# Design review: antibody Fv variants against a bacterial DUF433 domain-containing protein

Target, a DUF433 domain-containing protein: MIEWNQFIVIDSDIRGGKPCIKGTRITVYDVLEYMAGGMSEPEILADFPSLKPEHLRAVLAFAAQRERRLVMAMPHETAA

Starting Fv, with heavy (HC) and light (LC) chains each numbered sequentially: VH: EVQLVQSGAEVKKPGSSVKVSCKASGYTFNDYPISWVRQAPGQGLEWMGEINLLIDQTYYAQKFQGRVTITADESTSTAYMELSSLRSEDTAVYYCARFGFRLNYIDNYWGQGTLVTVSS VL: NFMLTQPHSVSESPGKTVTISCTRSSGSIGYLPVQWYQQRPGSAPTTVIYRNRNRPSGVPDRFSGSIDSSSNSASLTISGLKTEDEADYYCQSYDIDSRSWVFGGGTKLTVL

Predicted starting complex, target first:
């Protein structure tokens, strides 16, 4: 099982604090959008030479864990 | 509309260098790499290298390693290719181009080409 | 590192069909997609096929692309040939090991 927290960082100074692959400005959401658009793993790695297969698995692991947390979330109150 | 507009034709002497510019418009400049491709008269297309600003990396074809320098100015959305120690066989049309596999657009726009003539 | 090999020239009559091959020397042709470019004299190349078989907007449906894993090649097929199809055609793919774009040597299509 991929420990995504070894590969993904949240830094308020990078991409508005969106989760990014360490050492890059590539967000988890960028990679998810490319996958959803039908790019294969080799195509993503070709367009982003700094990425490795474990980074792509970390993105999926991050998204899967975040989805489980959202399903369990309580209703939100408007911030005051 | 995506456009890649290159600097004008140049005539150079052997041993000098040339720097060709490629101004990009119609998209977010940093999101896509810019490649440089040359074509000698009557010959095929030859990839020289590319700059990828998203990851701050530049890659060169082995044939040109040590003679070509590819840079970019993000503030003007302009890429540059400089070729040094020019010889007569460097006479060619030089193109900038966008290549890639992203599905939201066709990533294969080409500049209009810049003729560089190297003669004594 | 791999090479893409194309025939130097092909010719065919108007209205007929021509196929231009692009053979990959090592590794699978299907590993990363192949693009095809058309170049008329004095002009920059333009895309006629991307990602193996897709046509950009404005490219006639008589242009098609295919992959043949058994011969380790890609093909550009032009049916209903017209005199305006007379051009040079290049295939292209990416070499992930050397991080380089690779072009085929080009094919001169003559429509006689």
């Amino acid at each position: 099982m991929i420990e995504w927290n070894q590969f993904i960082v949240i830094d308020s100074d990078i991409r508005g604090g969106k989760p990014c692959i360490k050492g890059t400005r590539i967000t988890v959401y960028d990679v998810l959008e490319y996958m959803a658009g039908g790019m294969s793993e080799p195509e993503i790695l070709a367009d982003f030479p700094s990425l490795k297969p474990e980074h792509l698995r970390a993105v999926l692991a991050f998204a899967a864990q975040r989805e489980r947390r959202l399903v369990m979330a309580m209703p939100h109150e408007t911030a005051a | 509309e995506v456009q890649l507009v290159q600097s004008g034709a140049e005539v150079k002497k052997p041993g000098s260098s040339v720097k060709v510019s490629c101004k990009a418009s119609g998209y977010t400049f940093n999101d896509y790499p810019i490649s440089w491709v040359r074509q000698a008269p009557g010959q095929g297309l030859e990839w020289m290298g590319e700059i990828n600003l998203l990851i701050d990396q530049t890659y060169y074809a082995q044939k040109f390693q040590g003679r070509v320098t590819i840079t970019a100015d993000e503030s003007t959305s302009t890429a540059y290719m400089e070729l040094s120690s020019l010889r007569s066989e460097d006479t060619a049309v030089y193109y900038c181009a966008r290549f890639g596999f992203r599905l939201n657009y066709i990533d294969n726009y080409w500049g209009q080409g810049t003729l560089v003539t190297v003669s004594s | 590192n791999f090479m893409l090999t194309q025939p130097h020239s092909v010719s065919e009559s108007p209205g007929k069909t021509v196929t231009i091959s692009c053979t990959r020397s090592s590794g699978s042709i299907g590993y990363l997609p192949v693009q095809w470019y058309q170049q008329r004299p004095g002009s920059a190349p333009t895309t006629v096929i991307y990602r193996n078989r897709n046509r950009p907007s404005g490219v006639p449906d008589r242009f098609s692309g295919s992959i043949d894993s058994s011969s380790n090649s890609a093909s550009l097929t032009i049916s209903g040939l017209k005199t305006e199809d007379e051009a040079d055609y290049y295939c292209q793919s990416y070499d992930i090991d050397s991080r380089s774009w690779v072009f085929g040597g080009g094919t001169k299509l003559t429509v006689l």

All structures here are predicted, and every binding outcome is computed from them rather than measured.

## HC Phe101Arg

HC Phe101, in CDR-H3, rests against target Glu43, Ala46 and Asp47, and its backbone hydrogen-bonds to Asp47. Arginine is predicted to weaken binding greatly. No reliable pose emerges; despite the nearby acids, this spot probably favors aromatic packing over positive charge.

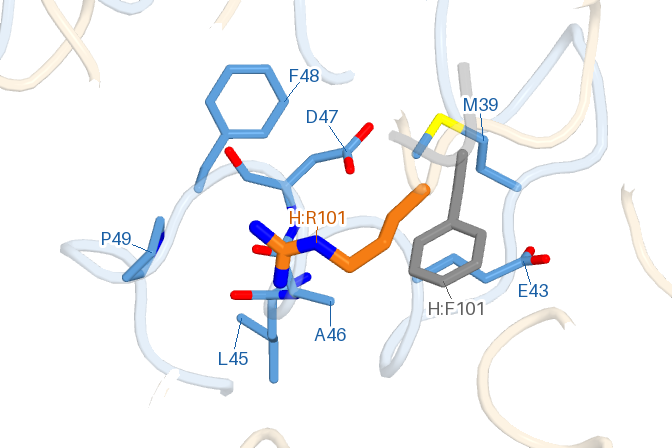
HC Phe101Arg overlaid on the earlier pose, with the old side chain gray, the new one orange and target residues, including Glu43, Ala46 and Asp47, blue. In every panel, a dashed line is a polar contact in that particular model; some don't hold up in repeat predictions, and the text doesn't count them.

## LC Pro33Gly

LC Pro33, in CDR-L1, lies against target Glu43. The predicted effect of glycine is strongly negative. Docking becomes uncertain, perhaps because glycine removes the ring's contact and loosens the loop.

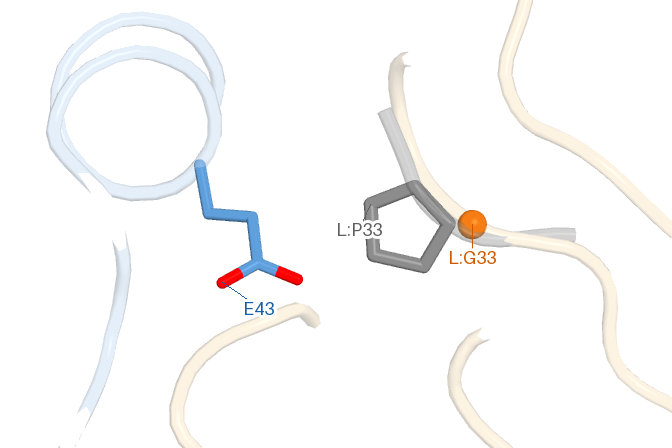
LC Pro33Gly beside target Glu43.

## LC Pro33Tyr

Tyrosine replaces the same proline beside target Glu43. This design badly underperforms the start in silico and has no dependable pose. Since both smaller and larger residues lose, proline's shape or rigidity likely matters.

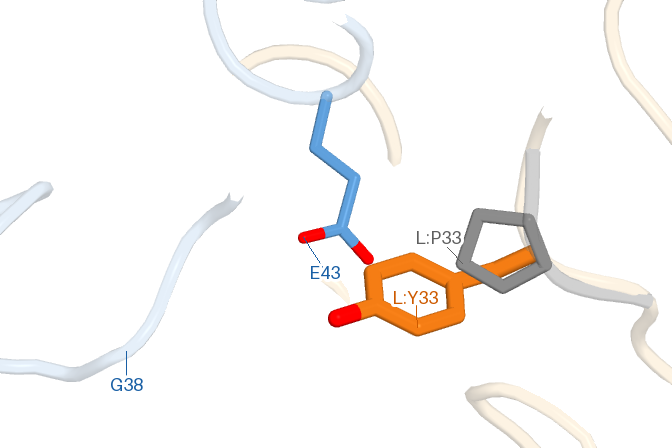
LC Pro33Tyr overlaid on the earlier pose, near target Gly38 and Glu43.

## HC Leu103Tyr

HC Leu103, in CDR-H3, touches target Gly37. Tyrosine is predicted to impair binding. Its contacts cannot be assigned confidently, but the rigid ring may fit poorly here.

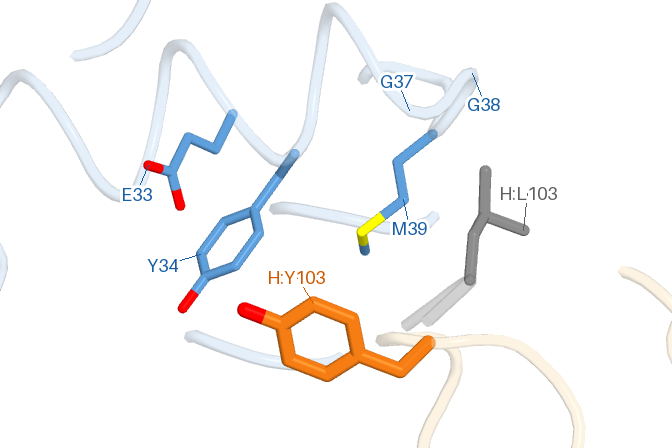
HC Leu103Tyr near target Tyr34, Gly37 and Met39.

## LC Arg99Lys

LC Arg99, in CDR-L3, sits against target Pro49. Lysine is predicted to strengthen binding greatly, making this the best design so far.

Lysine keeps that contact, while CDR-H2 shifts. HC Leu54 loses target Ile26 and gains a backbone-to-backbone hydrogen bond with Arg25; HC Ile55 moves from target Pro49 and Ser50 to Thr24 and Phe48. The shorter side chain may let the Fv seat differently, though its own contact does not explain the gain.

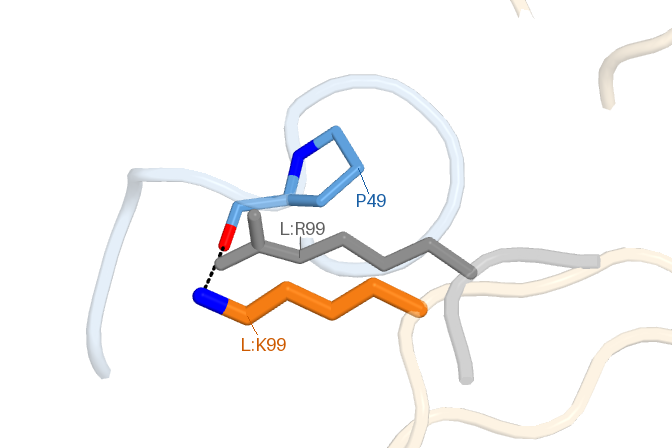
LC Arg99Lys beside target Pro49.

## HC Leu54Tyr + HC Tyr59Arg + LC Ile96Leu

HC Leu54 bonds to the target's Arg25 backbone and touches Phe48. HC Tyr59 meets target Pro49 and the Ser50 backbone, and LC Ile96 covers target Leu45 and Ala46. The combination underperforms the best design so far in silico.

HC Tyr54 hydrogen-bonds to target Asp30 and LC Leu96 adds target Pro42, but hydrogen bonds to the target backbone disappear at Arg25, Ser50 and Asp47 (the last from HC Asn52). These losses may outweigh the gains, although no mutation can be singled out.

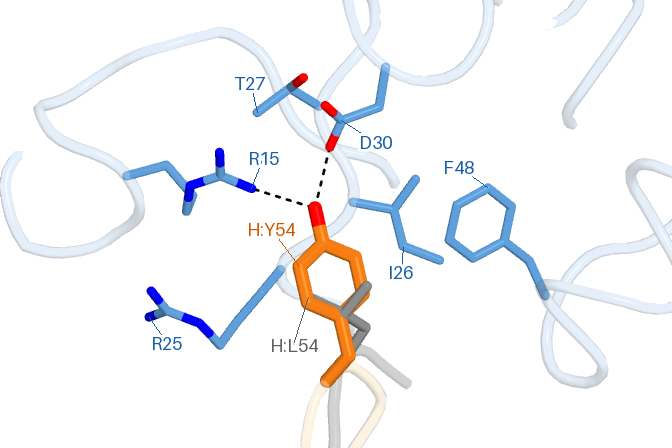
HC Leu54Tyr among target Arg25, Ile26, Asp30 and Phe48.

## HC Phe101Ser

HC Phe101 now covers target Glu43 and Ala46, keeping its backbone bond to Asp47. Serine has a large negative predicted effect. The complex cannot be placed reliably, plausibly because a small polar group cannot replace the ring's surface.

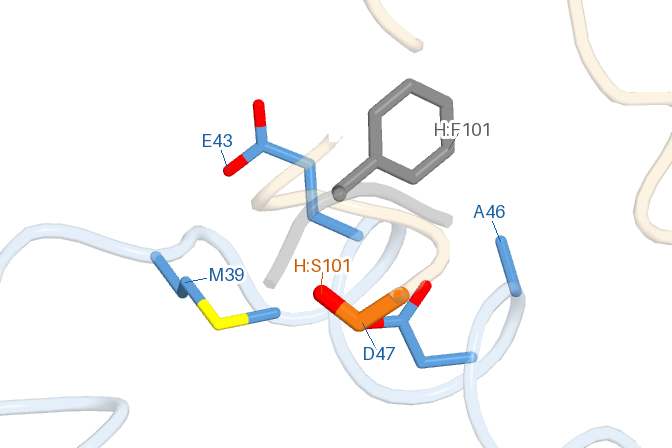
HC Phe101Ser overlaid on the earlier pose, near target Glu43, Ala46 and Asp47.

## HC Phe101Arg in the LC Lys99 background

Arginine again replaces the ring over target Glu43 and Ala46. It is predicted to impair binding severely. The pose is again uncertain, suggesting that both backgrounds depend on phenylalanine's packing.

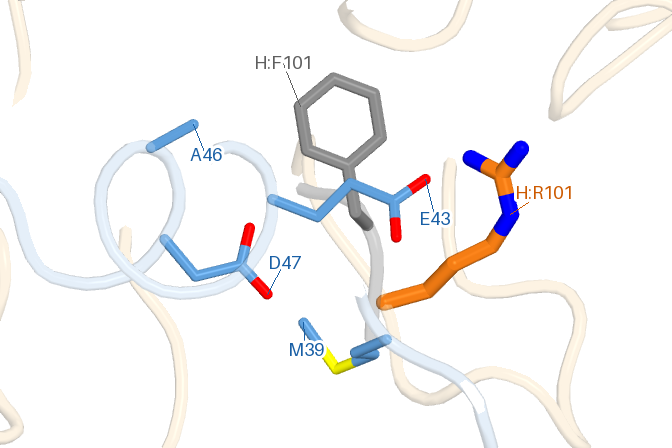
HC Phe101Arg overlaid on the earlier pose, near target Met39, Glu43, Ala46 and Asp47.

## HC Arg102Ile + HC Leu103Phe + LC Pro33Ser

HC Arg102 lies along target Tyr34, Met39 and Phe48, with a salt bridge and a backbone hydrogen bond to Asp47. HC Leu103 now lacks a stable contact, and LC Pro33 touches target Glu43. Together the mutations are predicted to weaken binding sharply. No trustworthy pose remains; losing the salt bridge or the proline could be responsible, but the effects are not separated.

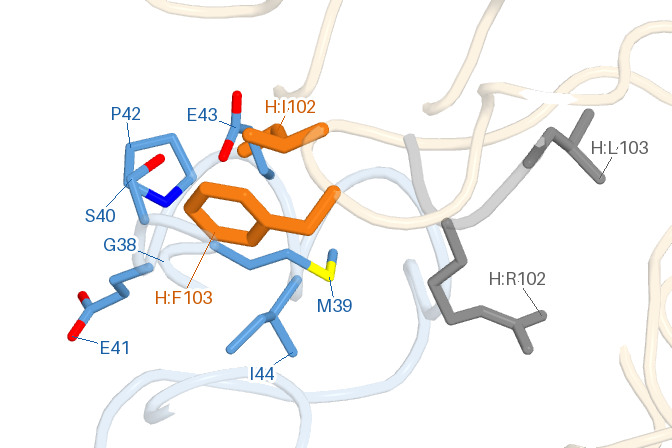
HC Arg102Ile + HC Leu103Phe overlaid on the earlier pose, with target Gly38 through Ile44.

## HC Ile55Glu

HC Ile55, in CDR-H2, contacts target Thr24 and Phe48. The predicted effect of glutamate is positive, and it is carried forward with LC Lys99. It stays against target Phe48 and hydrogen-bonds to both the side chain and backbone of Ser50. A carboxylate likely satisfies polar groups on this loop that isoleucine cannot.

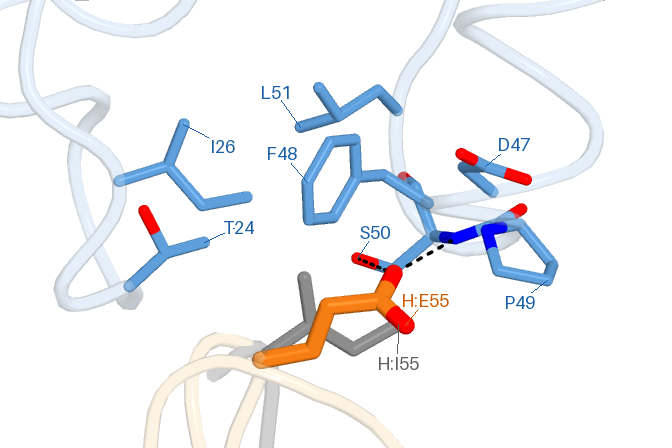
HC Ile55Glu near target Thr24, Phe48 and Ser50.

## LC Tyr94Asp

LC Tyr94, in CDR-L3, leans on target Ala46. With aspartate, the design underperforms heavily in silico. Its placement is unresolved; a short, charged side chain is probably a poor cover for alanine's methyl group.

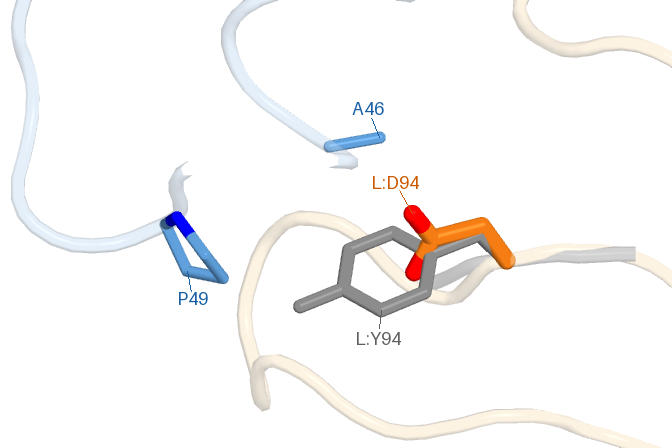
LC Tyr94Asp overlaid on the earlier pose, near target Ala46 and Pro49.

## HC Asn30Ser + HC Leu103Arg + LC Arg51Gln

Neither HC residue holds a lasting target contact, while LC Arg51, in CDR-L2, forms a salt bridge with target Glu43. The set is predicted to improve binding, and all three mutations join the best design so far.

The salt bridge goes, HC Ser30 only grazes target Arg25, and the other two new residues have no consistent partner. However, target Arg25 gains a hydrogen bond from the HC Leu53 backbone and a salt bridge with framework HC Glu74. The benefit may therefore be indirect, and it can be credited only to the set.

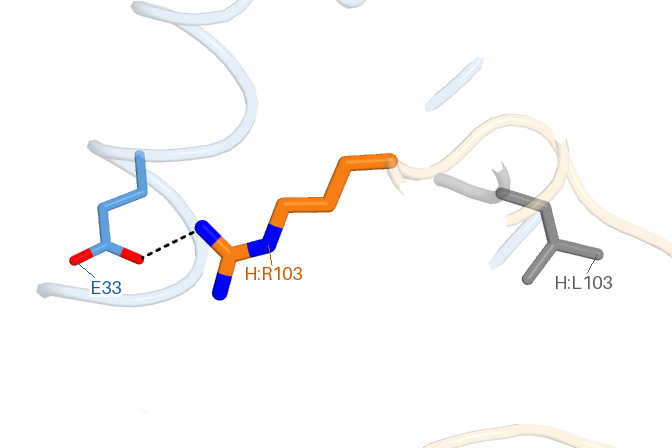
HC Leu103Arg with target Glu33.

## HC Glu55Met

HC Glu55 touches target Phe48 and hydrogen-bonds to Ser50. Methionine is predicted to weaken binding. It spreads over target Thr24 and Phe48 through Leu51, but loses glutamate's hydrogen bonds; those from HC Leu53 and HC Tyr59 also vanish. Broader packing apparently cannot replace this polar pairing.

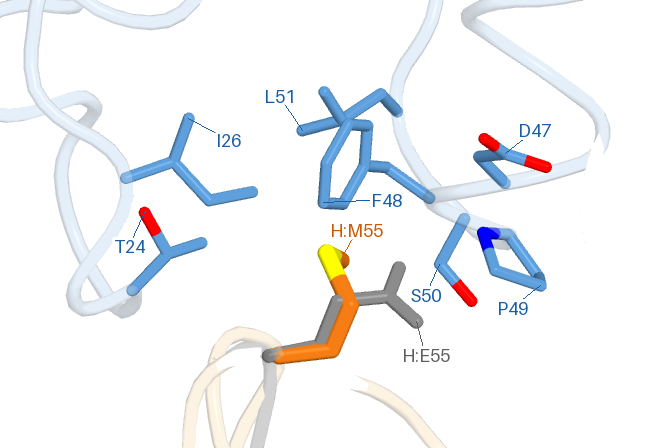
HC Glu55Met among target Thr24, Phe48, Pro49, Ser50 and Leu51.

## HC Leu53Ile + LC Leu32Val + LC Lys99Arg

The HC Leu53 backbone bonds to target Arg25, LC Leu32 spans target Pro42, Glu43 and Ala46, and LC Lys99 touches target Pro49 near the like-charged Lys52. The predicted effect is strongly negative.

HC Ile53 loses its bond, LC Val32 merely brushes target Pro42, and LC Arg99 retains target Pro49. Undoing the favorable lysine mutation probably contributes, and the two β-branched residues may add to the cost.

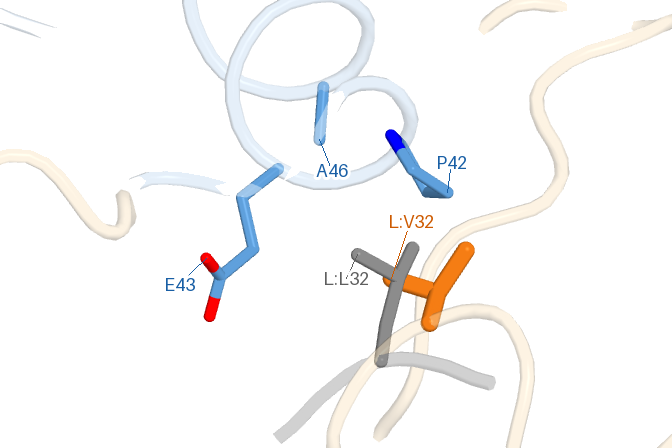
LC Leu32Val beside target Pro42, Glu43 and Ala46.

## HC Glu55Asp

This mutation shortens the acid that touches target Phe48 and bonds to Ser50. The design underperforms in silico. Aspartate keeps those contacts and LC Lys99 gains a bond to the target's Pro49 backbone, but target Arg25 loses its bonds to HC Leu53 and HC Glu74. Glutamate's extra reach may allow both target loops to be held at once.

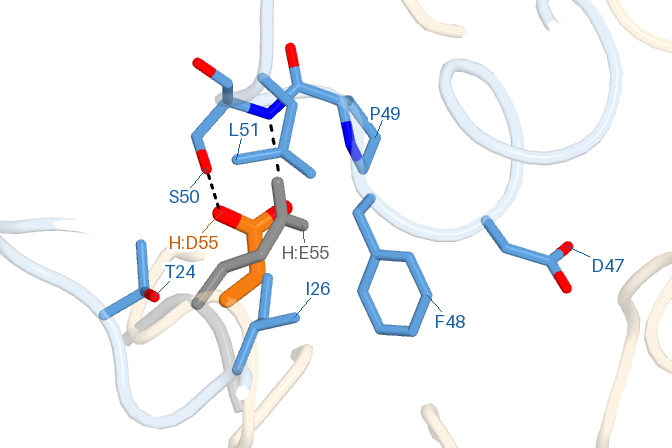
HC Glu55Asp near target Phe48, Pro49 and Ser50.

## HC Phe101Val + HC Arg102Asn + LC Tyr31Phe

HC Phe101 covers target Glu43 and Ala46, and LC Tyr31 meets target Pro42. HC Arg102 pairs with target Asp47, hydrogen-bonds to Tyr34 and touches Met39 and Phe48. Replacing all three is predicted to impair binding greatly.

The backbone bonds to target Asp47 and the Pro42 contact survive. CDR-H3, however, loses the salt bridge, the bond to target Tyr34 and its packing against Ala46 and Phe48, which suggests that its side chains matter beyond the backbone bonds.

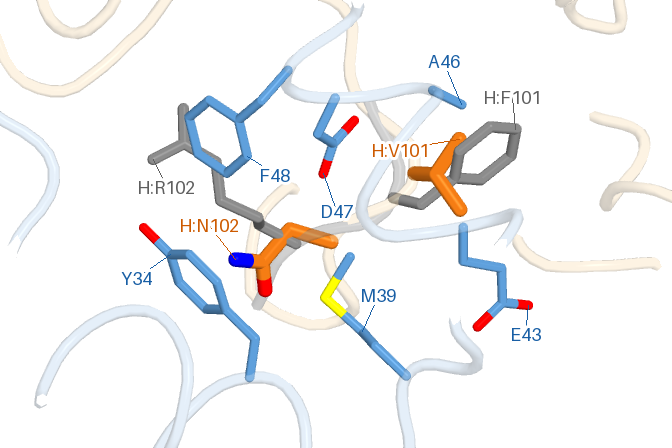
HC Phe101Val + HC Arg102Asn among target Tyr34, Glu43, Ala46, Asp47 and Phe48.

## HC Leu54Ile + HC Gln57Met + LC Gln51Arg

HC Leu54 touches target Arg25 and Phe48 and bonds to the Arg25 backbone. HC Gln57 skims target Ser50, and LC Gln51 has no regular partner. The combined predicted effect is negative.

LC Arg51 regains the salt bridge with target Glu43, HC Met57 remains marginal, and HC Ile54 rests on target Ile26 and Phe48. Target Arg25 loses its bonds to HC positions 53, 54 and 74, which likely costs more than the restored bridge returns.

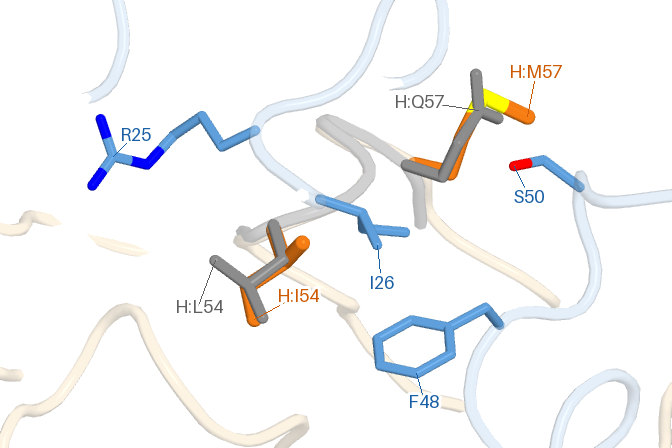
HC Leu54Ile + HC Gln57Met near target Arg25, Ile26, Phe48 and Ser50.

## HC Asn30Ser + HC Ile55Glu + HC Leu103Arg + LC Arg51Gln + LC Arg99Lys

The best design overall carries these five mutations. It far outperforms the start in silico, and its interface is predicted with confidence.

Final Fv: VH: EVQLVQSGAEVKKPGSSVKVSCKASGYTFSDYPISWVRQAPGQGLEWMGEINLLEDQTYYAQKFQGRVTITADESTSTAYMELSSLRSEDTAVYYCARFGFRRNYIDNYWGQGTLVTVSS VL: NFMLTQPHSVSESPGKTVTISCTRSSGSIGYLPVQWYQQRPGSAPTTVIYQNRNRPSGVPDRFSGSIDSSSNSASLTISGLKTEDEADYYCQSYDIDSKSWVFGGGTKLTVL

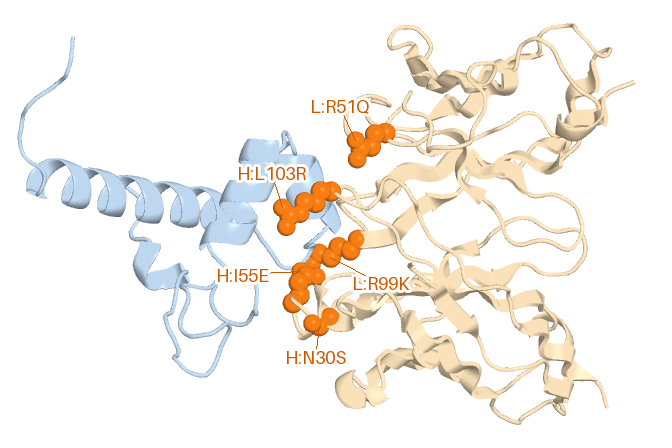
The final complex, with the target pale blue, the binder pale orange and side chains that differ from the start as orange spheres.

## What this target wants from a binder

Along the target helix from Pro42 to Asp47, the predictions favor aromatic HC Phe101 and LC Tyr94, with rigid LC Pro33. They also appear to favor HC Arg102 against target Asp47 and nonpolar LC Leu32 across the helix, although both are changed only in combinations.

At the target's Pro49 and Ser50, the predictions prefer lysine over arginine at LC 99, and glutamate over isoleucine, methionine or aspartate at HC 55. The best design also holds target Arg25 through the HC Leu53 and Leu54 backbones and acidic HC Glu74, while the salt bridge from LC 51 seems dispensable.

The predictions argue against replacing those aromatics with polar or charged residues, removing the proline, or trading hydrogen bonds at target Arg25 and Ser50 for extra packing.